# Minibinder substitutions against a Lachnospiraceae zinc- or iron-chelating domain-containing protein

Target sequence: MNDREELIQELMKNPIGKDETFYFKCRQCGECCKNRVDILLSPFDLCRMAKALGKHLHEVLYEYGNLYVGGTSKVPLVSLNMRRDNGKCPFLMEDNRCRIHNHKPTACALYPLGRGATGDIEGKRKIFYILQPTDCGEYYEAHTPREWLDEFELEESEQWFSVWQGIVMEISERIRTVLPKMPGRSGDELLMGIAQILYLRYKLEQPLIPQVKENAILVGKMITMVEGTLANATGRM

Starting binder: MLTKKEIKKAKKIRKKLKKVFRDPFFEFEVGDKKKYIEFEMAFPFSYKKDDEKELKKALATVKFLNKIKKKVKKEF

Co-folded model of the target and the binder:
């Protein structure tokens, strides 16, 4: 089993182009919707979910999200919570369909594809797609990543991902510099303020990219104030 | 069937993967410059405890991701 899966992975071309053909048809087995810890939710995902559920953004985050600090990036992150009693996604229905299928998180919608970004802090980023090995599907239906995104109404999600990742990378660089120097609980307070701005400060019926850029500026000002405070403290010593 | 040693190794890898994929953000250096790789994806395994098939998927996923990272790094 694992040796066969490894051979298939080695024979597959990855990364794949947005117009390259891959084959996949979901069997609706439901296994991808169980026992997950890796379904990250960006503000794009939270806002789509909030609209689909008819809920306020903070309700969606509270009920379905797990807010935590990234171990490497140190940026506040949100993951989708599974039900504690059975490990199932809260949106998995009895027939193994997703209750919010047309508004599911981007990572879920992309499956069996993954998406990545490479680049530097100065803003040159390249987006790439990967085809994950699977044992849960049928392989007779042809697709391209471009067609797959269109089916889930995710054409703009690539632009969103590029913008969001640039913001996360910049915040991460600055936070990792200041957090080790911050006394007491002030680091936790900064991170909570950042999380509130990055994930909750949105109007659902307005374009998202201008709003996340404004929010990034506000977070940047918060970090600048901290940098100034730390520089003054060091200068007095 | 996995041996006791293989199960311990797979659990250690699964724990590392959990930490990594809850923050799929990877730094590397090209000369003096920092570069990044970040993923947006749902992986083809679950974190169900003590499932031999899922532990093997975790091991295979590590190999798969390492190959992807190597290919992407070569493009810099």
């Amino acid at each position: 089993m694992n040796d066969r899966e490894e051979l298939i992975q080695e024979l597959m071309k990855n990364p794949i182009g947005k117009d390259e053909t891959f084959y996949f048809k979901c069997r609706q087995c439901g296994e991808c919707c169980k026992n997950r810890v890796d379904i990250l939710l960006s503000p794009f995902d939270l806002c789509r979910m909030a609209k689909a559920l008819g809920k306020h953004l903070h309700e969606v985050l509270y009920e379905y999200g797990n807010l935590y600090v990234g171990g490497t990036s140190k940026v506040p992150l949100v993951s989708l919570n599974m039900r504690r009693d059975n490990g199932k996604c809260p949106f998995l229905m009895e027939d193994n369909r997703c209750r919010i299928h047309n508004h599911k998180p981007t990572a879920c919608a992309l499956y069996p594809l993954g998406r990545g970004a490479t680049g530097d802090i100065e803003g040159k980023r390249k987006i790439f797609y990967i085809l994950q090995p699977t044992d849960c599907g049928e392989y007779y239906e042809a697709h391209t990543p471009r067609e797959w995104l269109d089916e889930f109404e995710l054409e703009e999600s690539e632009q969103w991902f590029s913008v969001w990742q640039g913001i996360v990378m910049e915040i991460s660089e600055r936070i990792r510099t200041v957090l080790p120097k911050m006394p007491g609980r002030s680091g936790d307070e900064l991170l909570m303020g950042i999380a509130q701005i990055l994930y909750l400060r949105y109007k659902l019926e307005q374009p998202l990219i201008p709003q996340v850029k404004e929010n990034a500026i506000l977070v940047g000002k918060m970090i600048t104030m901290v940098e100034g405070t730390l520089a003054n403290a060091t200068g007095r010593m | 069937m996995l041996t006791k040693k293989e199960i311990k190794k797979a659990k250690k890898i699964r724990k590392k993967l959990k930490k990594v994929f809850r923050d799929p953000f990877f730094e590397f250096e090209v000369g003096d410059k920092k570069k990044y790789i970040e993923f947006e994806m749902a992986f083809p395994f679950s974190y169900k405890k003590d499932d031999e098939k899922e532990l093997k998927k975790a091991l295979a996923t590590v190999k798969f991701l390492n190959k992807i990272k190597k290919k992407v790094k070569k493009e810099f």

All structures and binding effects here were computed rather than measured.

## 1. D23F+I37Q+S46W

The modeled complex suggested that D23F+I37Q+S46W greatly loosened binding versus the starting design, which remained the incumbent. The binder's loop residue D23 had hydrogen-bonded to the backbone of target G71, T72 and S73, which a phenyl ring cannot do. Binder I37 had rested against target T118, while S46 was peripheral. The mutant could not be placed reliably, so its contacts were unknown.

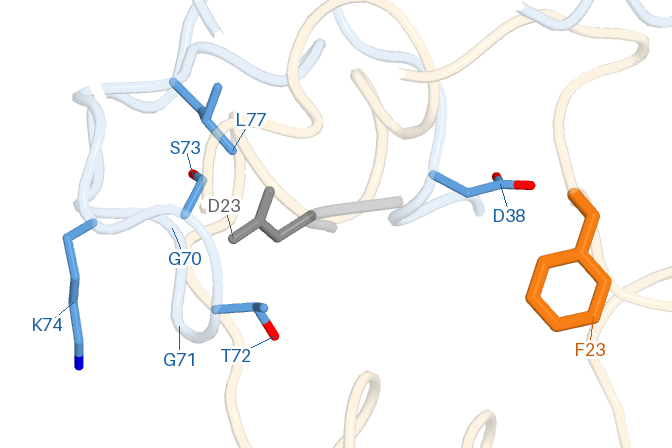
D23F overlaid on the earlier pose near target G70–K74, with the old side chain gray, the new one orange and target residues blue. In every panel, a dashed line is a polar contact in that particular model; the discussion ignores those that don't recur across predictions.

## 2. R22Y+E38F+P44M

As a result of R22Y+E38F+P44M, predicted affinity decreased. In the binder's second strand, F38 traded a hydrogen bond with target Q165 for nonpolar contact with target F161 and V168. Y22 kept the arginine's contacts, and M44 reached target C32, Y111 and C136. These mostly added contacts did not explain the decline.

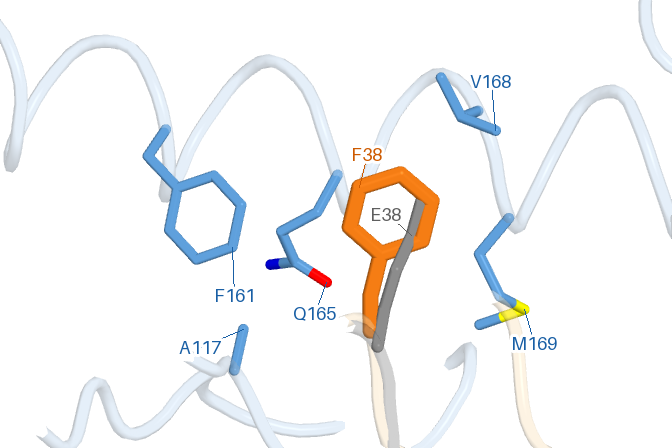
E38F with target A117, F161, Q165, V168 and M169.

## 3. Y36L+E38K+K57R

Binding-wise, the Y36L+E38K+K57R mutant was predicted to be severely impaired. Lacking tyrosine's reach and hydroxyl, L36 lost the hydrogen bond to target E173 and contact with target D120 and I121. K38 gave up the hydrogen bond to target Q165 and put a positive charge near nonpolar surface. R57 preserved the salt bridge to target D135, so the strand substitutions seemed likelier causes. The binder also shifted.

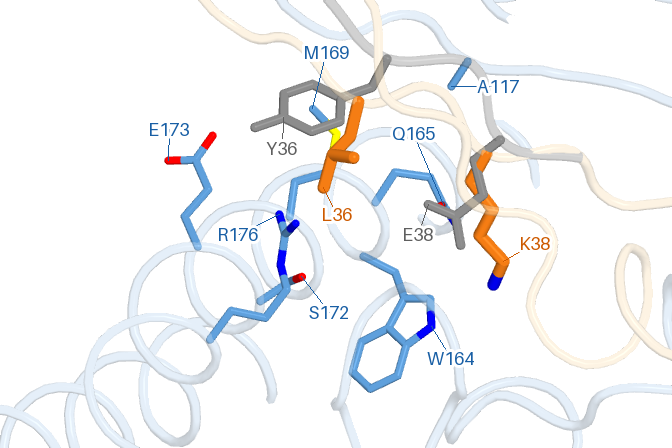
Y36L and E38K with target A117, Q165, M169 and E173.

## 4. F21L+E27K+E40I

Modeling suggested that F21L+E27K+E40I bound far more loosely than the incumbent. I40 kept its backbone pairing with target R115 but lost the glutamate's salt bridge to it, which may have outweighed removing a negative charge near target D45. K27 switched salt-bridge partners from target R176 to E173, L21 leaned on target D38, and the pose moved.

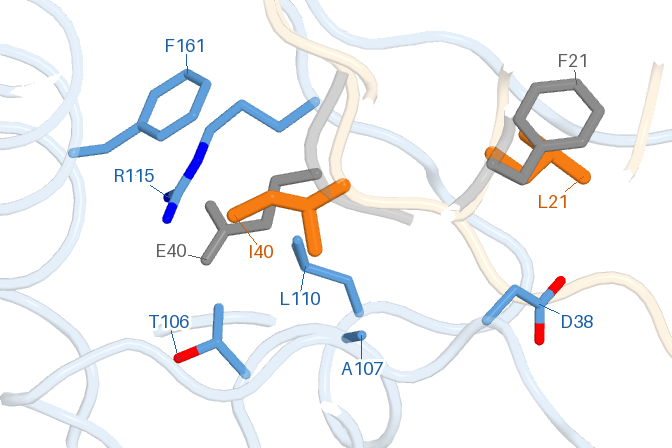
E40I and F21L with target D38, T106, L110, R115 and F161.

## 5. E40N+K57D+A60D

With E40N+K57D+A60D, computed affinity fell. The shorter, neutral N40 lost the salt bridge to target R115 and contact with target T106 and L110. In the binder's second helix, D57 replaced attraction to target D135 with a like-charge pairing. Either could have hurt. Position 60 made no lasting contact before or after.

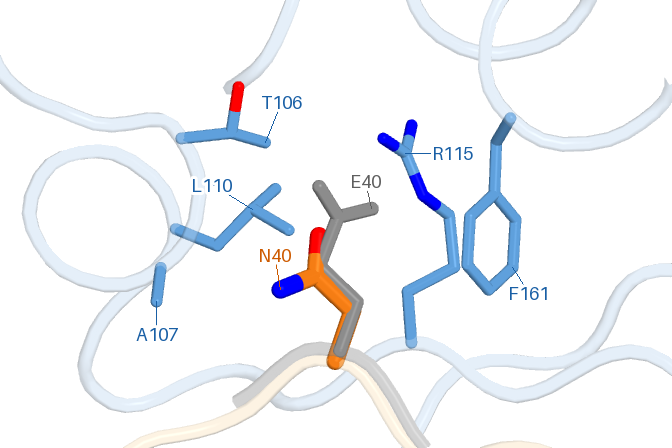
E40N with target T106, L110, R115 and F161.

## 6. P44T+F45D+F64Y

In predicted binding, P44T+F45D+F64Y was badly impaired, and no dependable pose emerged. Binder F64 had nestled against target I130 and P133, where an added hydroxyl might fit poorly. Replacing P44 and F45 could also have disturbed the loop whose backbone bonded to target R36. These possibilities could not be separated.

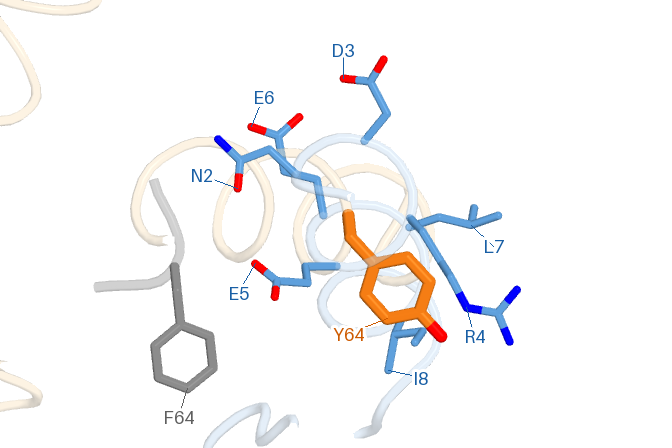
F64Y overlaid on the earlier pose, with target N2–I8.

## 7. E38L+A42K+A60I

The modeled complex suggested that E38L+A42K+A60I tightened binding, and this mutant became the incumbent. L38 kept the backbone pairing with target A117 and lay against target Q165, removing a charge from a largely nonpolar neighborhood. Where A42 had touched target A107, the longer K42 also ran along target R36, I39, C108 and Y111 and hydrogen-bonded to the backbone of target C32. I60 newly reached target L7. Each change was plausibly helpful, but none was tested alone.

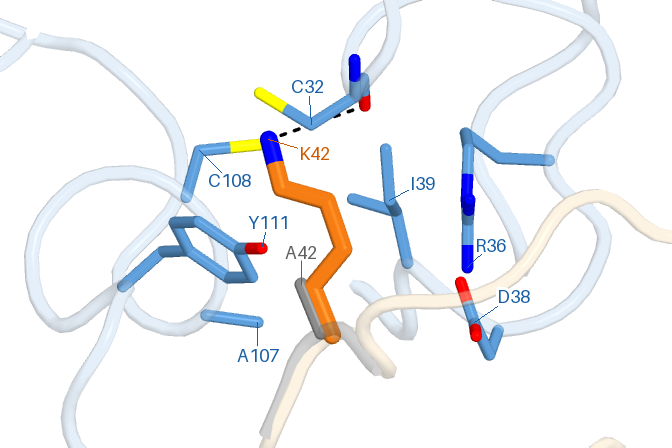
A42K with target C32, R36, I39, A107, C108 and Y111.

## 8. E40I+P44S+Y47K

As a result of E40I+P44S+Y47K, predicted affinity dropped sharply. Isoleucine again removed the salt bridge to target R115. Binder Y47 had covered target R36, V37 and D38 and hydrogen-bonded to the last, whereas K47 touched only target N35. S44 stayed against target Y111, making positions 40 and 47 the stronger suspects.

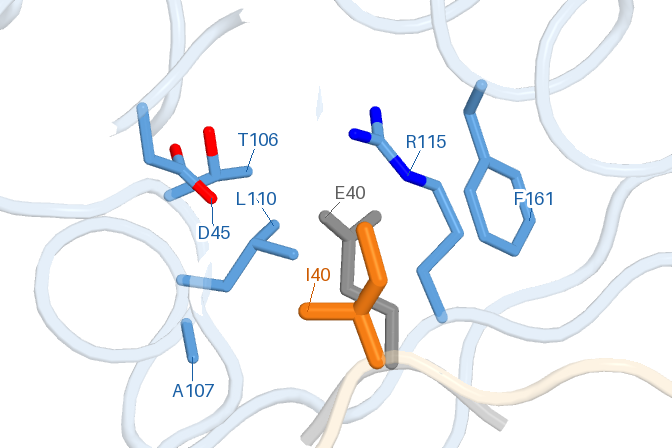
E40I with target D45, T106, A107, R115 and F161.

## 9. F21L+E27D+E40R

Binding-wise, F21L+E27D+E40R was modeled as far weaker than the incumbent. The binder had no well-defined position. Arginine at 40 would face target R115 with a like charge, and the shorter D27 might struggle to reach target R176. Binder F21 had only grazed target D38.

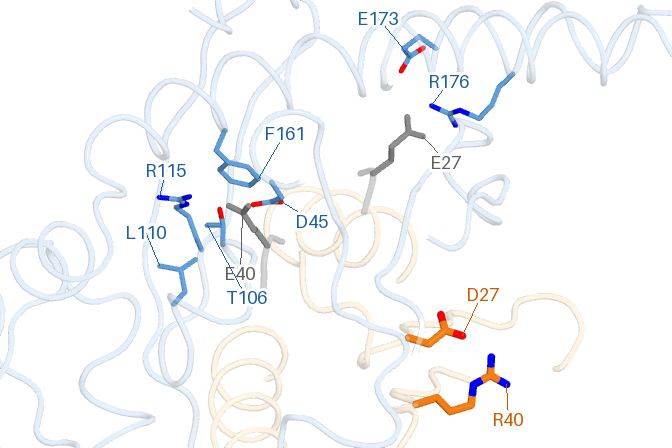
E40R and E27D overlaid on the earlier pose, with target D45, R115, E173 and R176.

## 10. I37V+E40R+V72L

The model suggested that I37V+E40R+V72L greatly loosened binding, again without a trustworthy pose. Binder I37 and V72 had both met target T118 and F128, and their replacements remained aliphatic. The charge reversal shared with mutant 9 was the likelier cause, although it was never isolated.

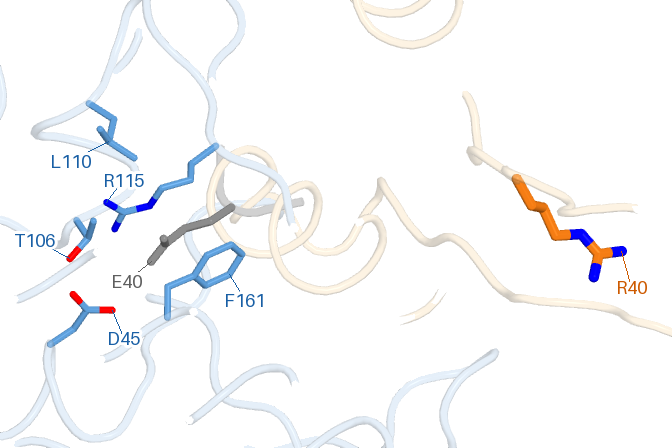
E40R overlaid on the earlier pose, with target D45, T106, R115 and F161.

## 11. F25T+L38I+K71H

After F25T+L38I+K71H, predicted affinity held about level, and the incumbent stayed. T25 lost the ring's contacts with target S73, M169 and S172, while I38 kept the strand pairing and added target M169. H71 exchanged hydrogen bonds to the backbone of target L11 and N14 for contact with target P15. The lost contacts were either dispensable or offset.

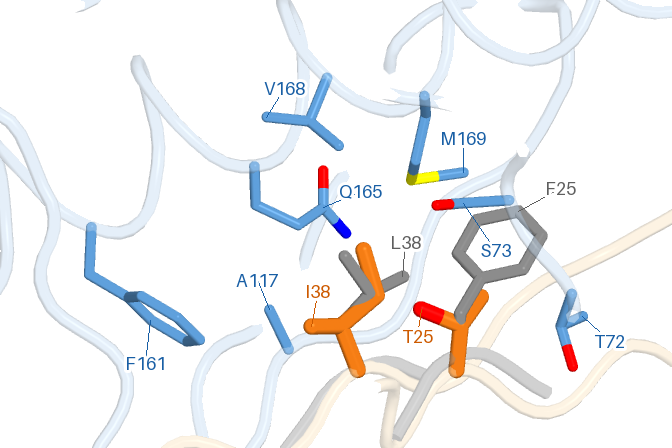
L38I and F25T with target T72, S73, A117, Q165 and M169.

## 12. K35Y+L38V+K42A

In computed binding, K35Y+L38V+K42A was essentially unchanged and was not carried forward. Y35 lay over target G119 and D120, and binder K33 took over the salt bridge to the latter. V38 touched target Q165 and M169. A42 shed the lysine's extensive side-chain contacts but kept the backbone bond to target Q132, casting doubt on K42 as the sole source of mutant 7's gain.

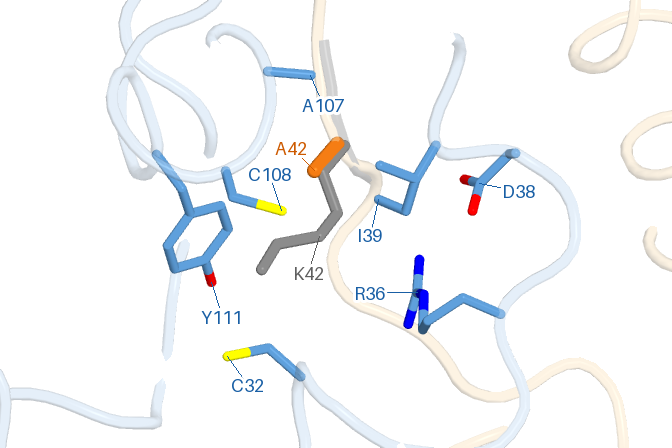
K42A with target C32, I39, A107, C108 and Y111.

## 13. D23T+L38K+V72F

The prediction was that D23T+L38K+V72F bound far more loosely, with its placement unresolved. Threonine lacks the carboxylate with which binder D23 had gripped the target's G71–S73 loop. K38 brought charge back to a site that had accepted aliphatic residues, and F72 might have crowded target T118 and F128.

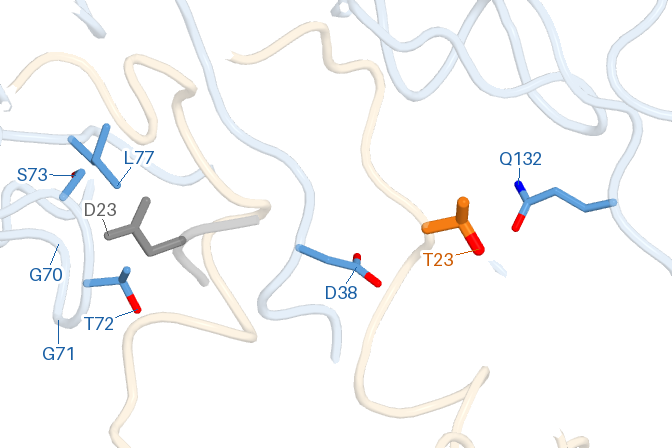
D23T overlaid on the earlier pose, with target G70–S73 and L77.

## 14. D23T+F25L+K53Q

As a result of D23T+F25L+K53Q, modeled affinity decreased steeply, and no credible complex was obtained. Q53 could not retain the salt bridge to target D135. Position 25 had tolerated threonine in mutant 11, so leucine was a weaker suspect. The recurring loss of binder D23 pointed to its loop hydrogen bonds.

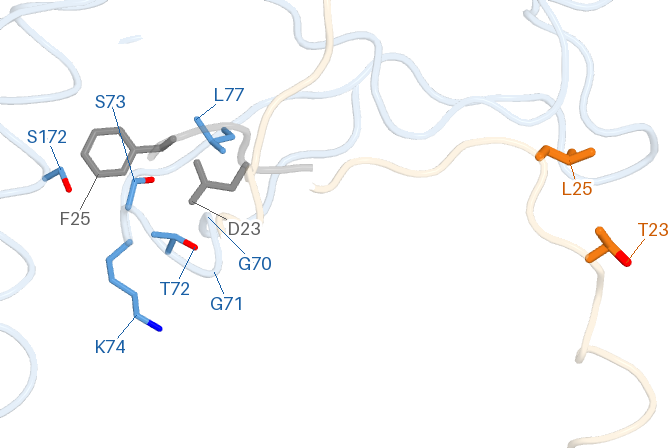
D23T and F25L overlaid on the earlier pose, with target G70–K74, L77 and S172.

## 15. K35Y+F43Y+K57M

Binding-wise, K35Y+F43Y+K57M was predicted to be improved, and it became the incumbent. Y35 again traded a salt bridge for contact with target G119 and D120. Y43 kept the backbone bonds to target R36 and D38. M57 left target D135 and joined binder I60 against target L7, a suitable partner for a nonpolar chain. That patch may have helped, but the credit could not be divided.

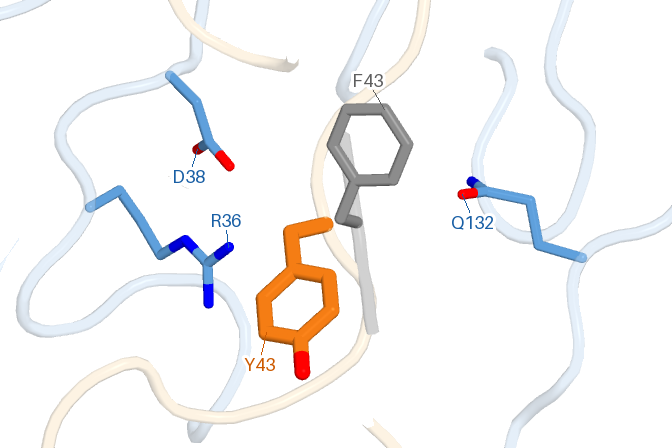
F43Y with target R36, D38 and Q132.

## 16. S46T+F64L+I68V

The modeled complex suggested that S46T+F64L+I68V left binding about the same, so the incumbent stood. The smaller L64 kept target N14 and I130 but lost target L11, Q132 and P133. V68 retained the isoleucine's partners, and T46 stayed off the interface. Binder M57 and I60 also lost target L7, suggesting that this patch was not essential.

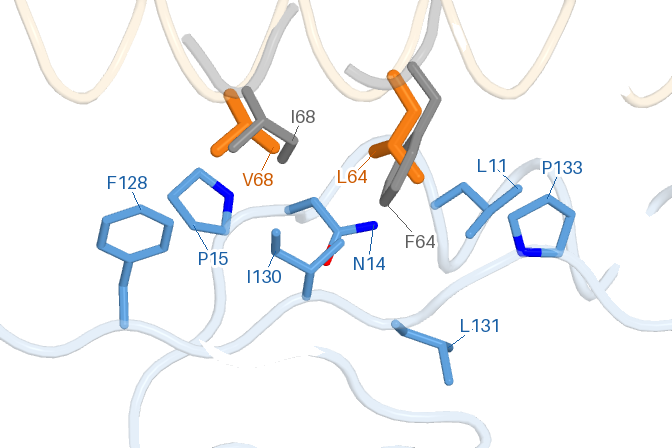
F64L and I68V with target L11, N14, P15, F128, I130 and P133.

## 17. Y43L+T61A+F76L

With Y43L+T61A+F76L, predicted affinity roughly held, and the incumbent was kept. L43 preserved the backbone bonds to target R36 and D38, which apparently needed no aromatic ring. A61 lost a marginal contact with target P133, and L76 merely brushed target T118, where the phenylalanine had rested.

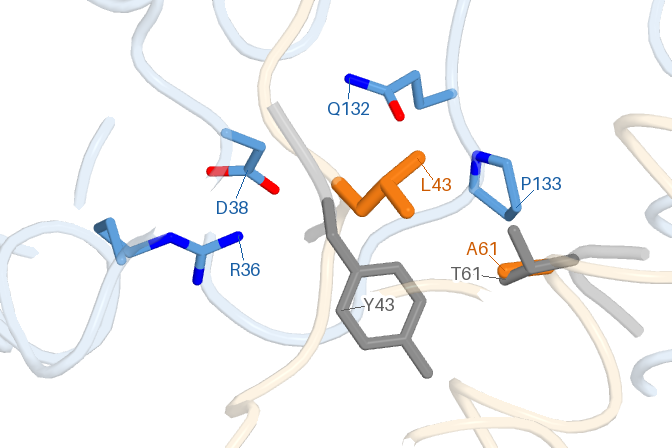
Y43L and T61A with target R36, D38, Q132 and P133.

## Final design and target preferences

The best design was mutant 15, carrying K35Y+E38L+A42K+F43Y+K57M+A60I. It had a confidently modeled interface and far better predicted binding than the start.

Final binder: MLTKKEIKKAKKIRKKLKKVFRDPFFEFEVGDKKYYILFEMKYPFSYKKDDEKELKMALITVKFLNKIKKKVKKEF

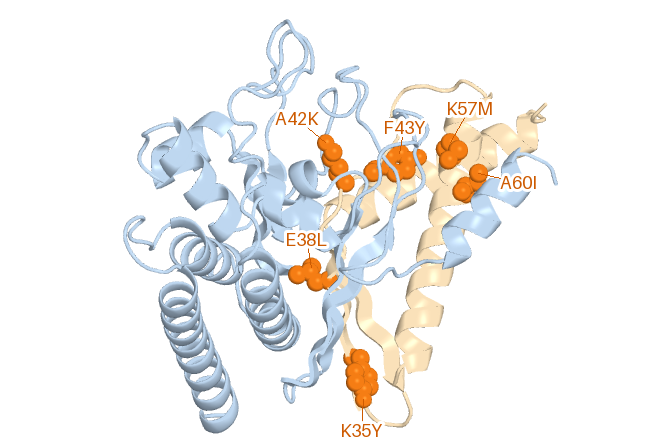
The whole final complex, with the target pale blue, the binder pale orange and side chains that differ from the start as orange spheres.

The predictions favored a binder strand paired through positions 36, 38 and 40 with target G119, A117 and R115, followed by a loop bonding through its backbone to target R36, D38 and Q132. They most consistently favored keeping binder D23 against the target's G71–S73 loop and binder E40 against target R115. Every mutant replacing either fared worse, though always alongside other substitutions.

At binder position 38, the models favored leucine, isoleucine or valine near target Q165. With less certainty, they supported keeping binder Y36 for target E173, binder Y47 for target D38, and nonpolar residues at binder 37, 64, 68 and 72 over target F128 and I130. Nonpolar residues at 57 and 60 accompanied the gains, while 25, 35, 42 and 43 allowed some variety. The choices to avoid, on these predictions, were loss of either key carboxylate, especially charge reversal at 40, lysine at 38, and probably an acid at 57 beside target D135.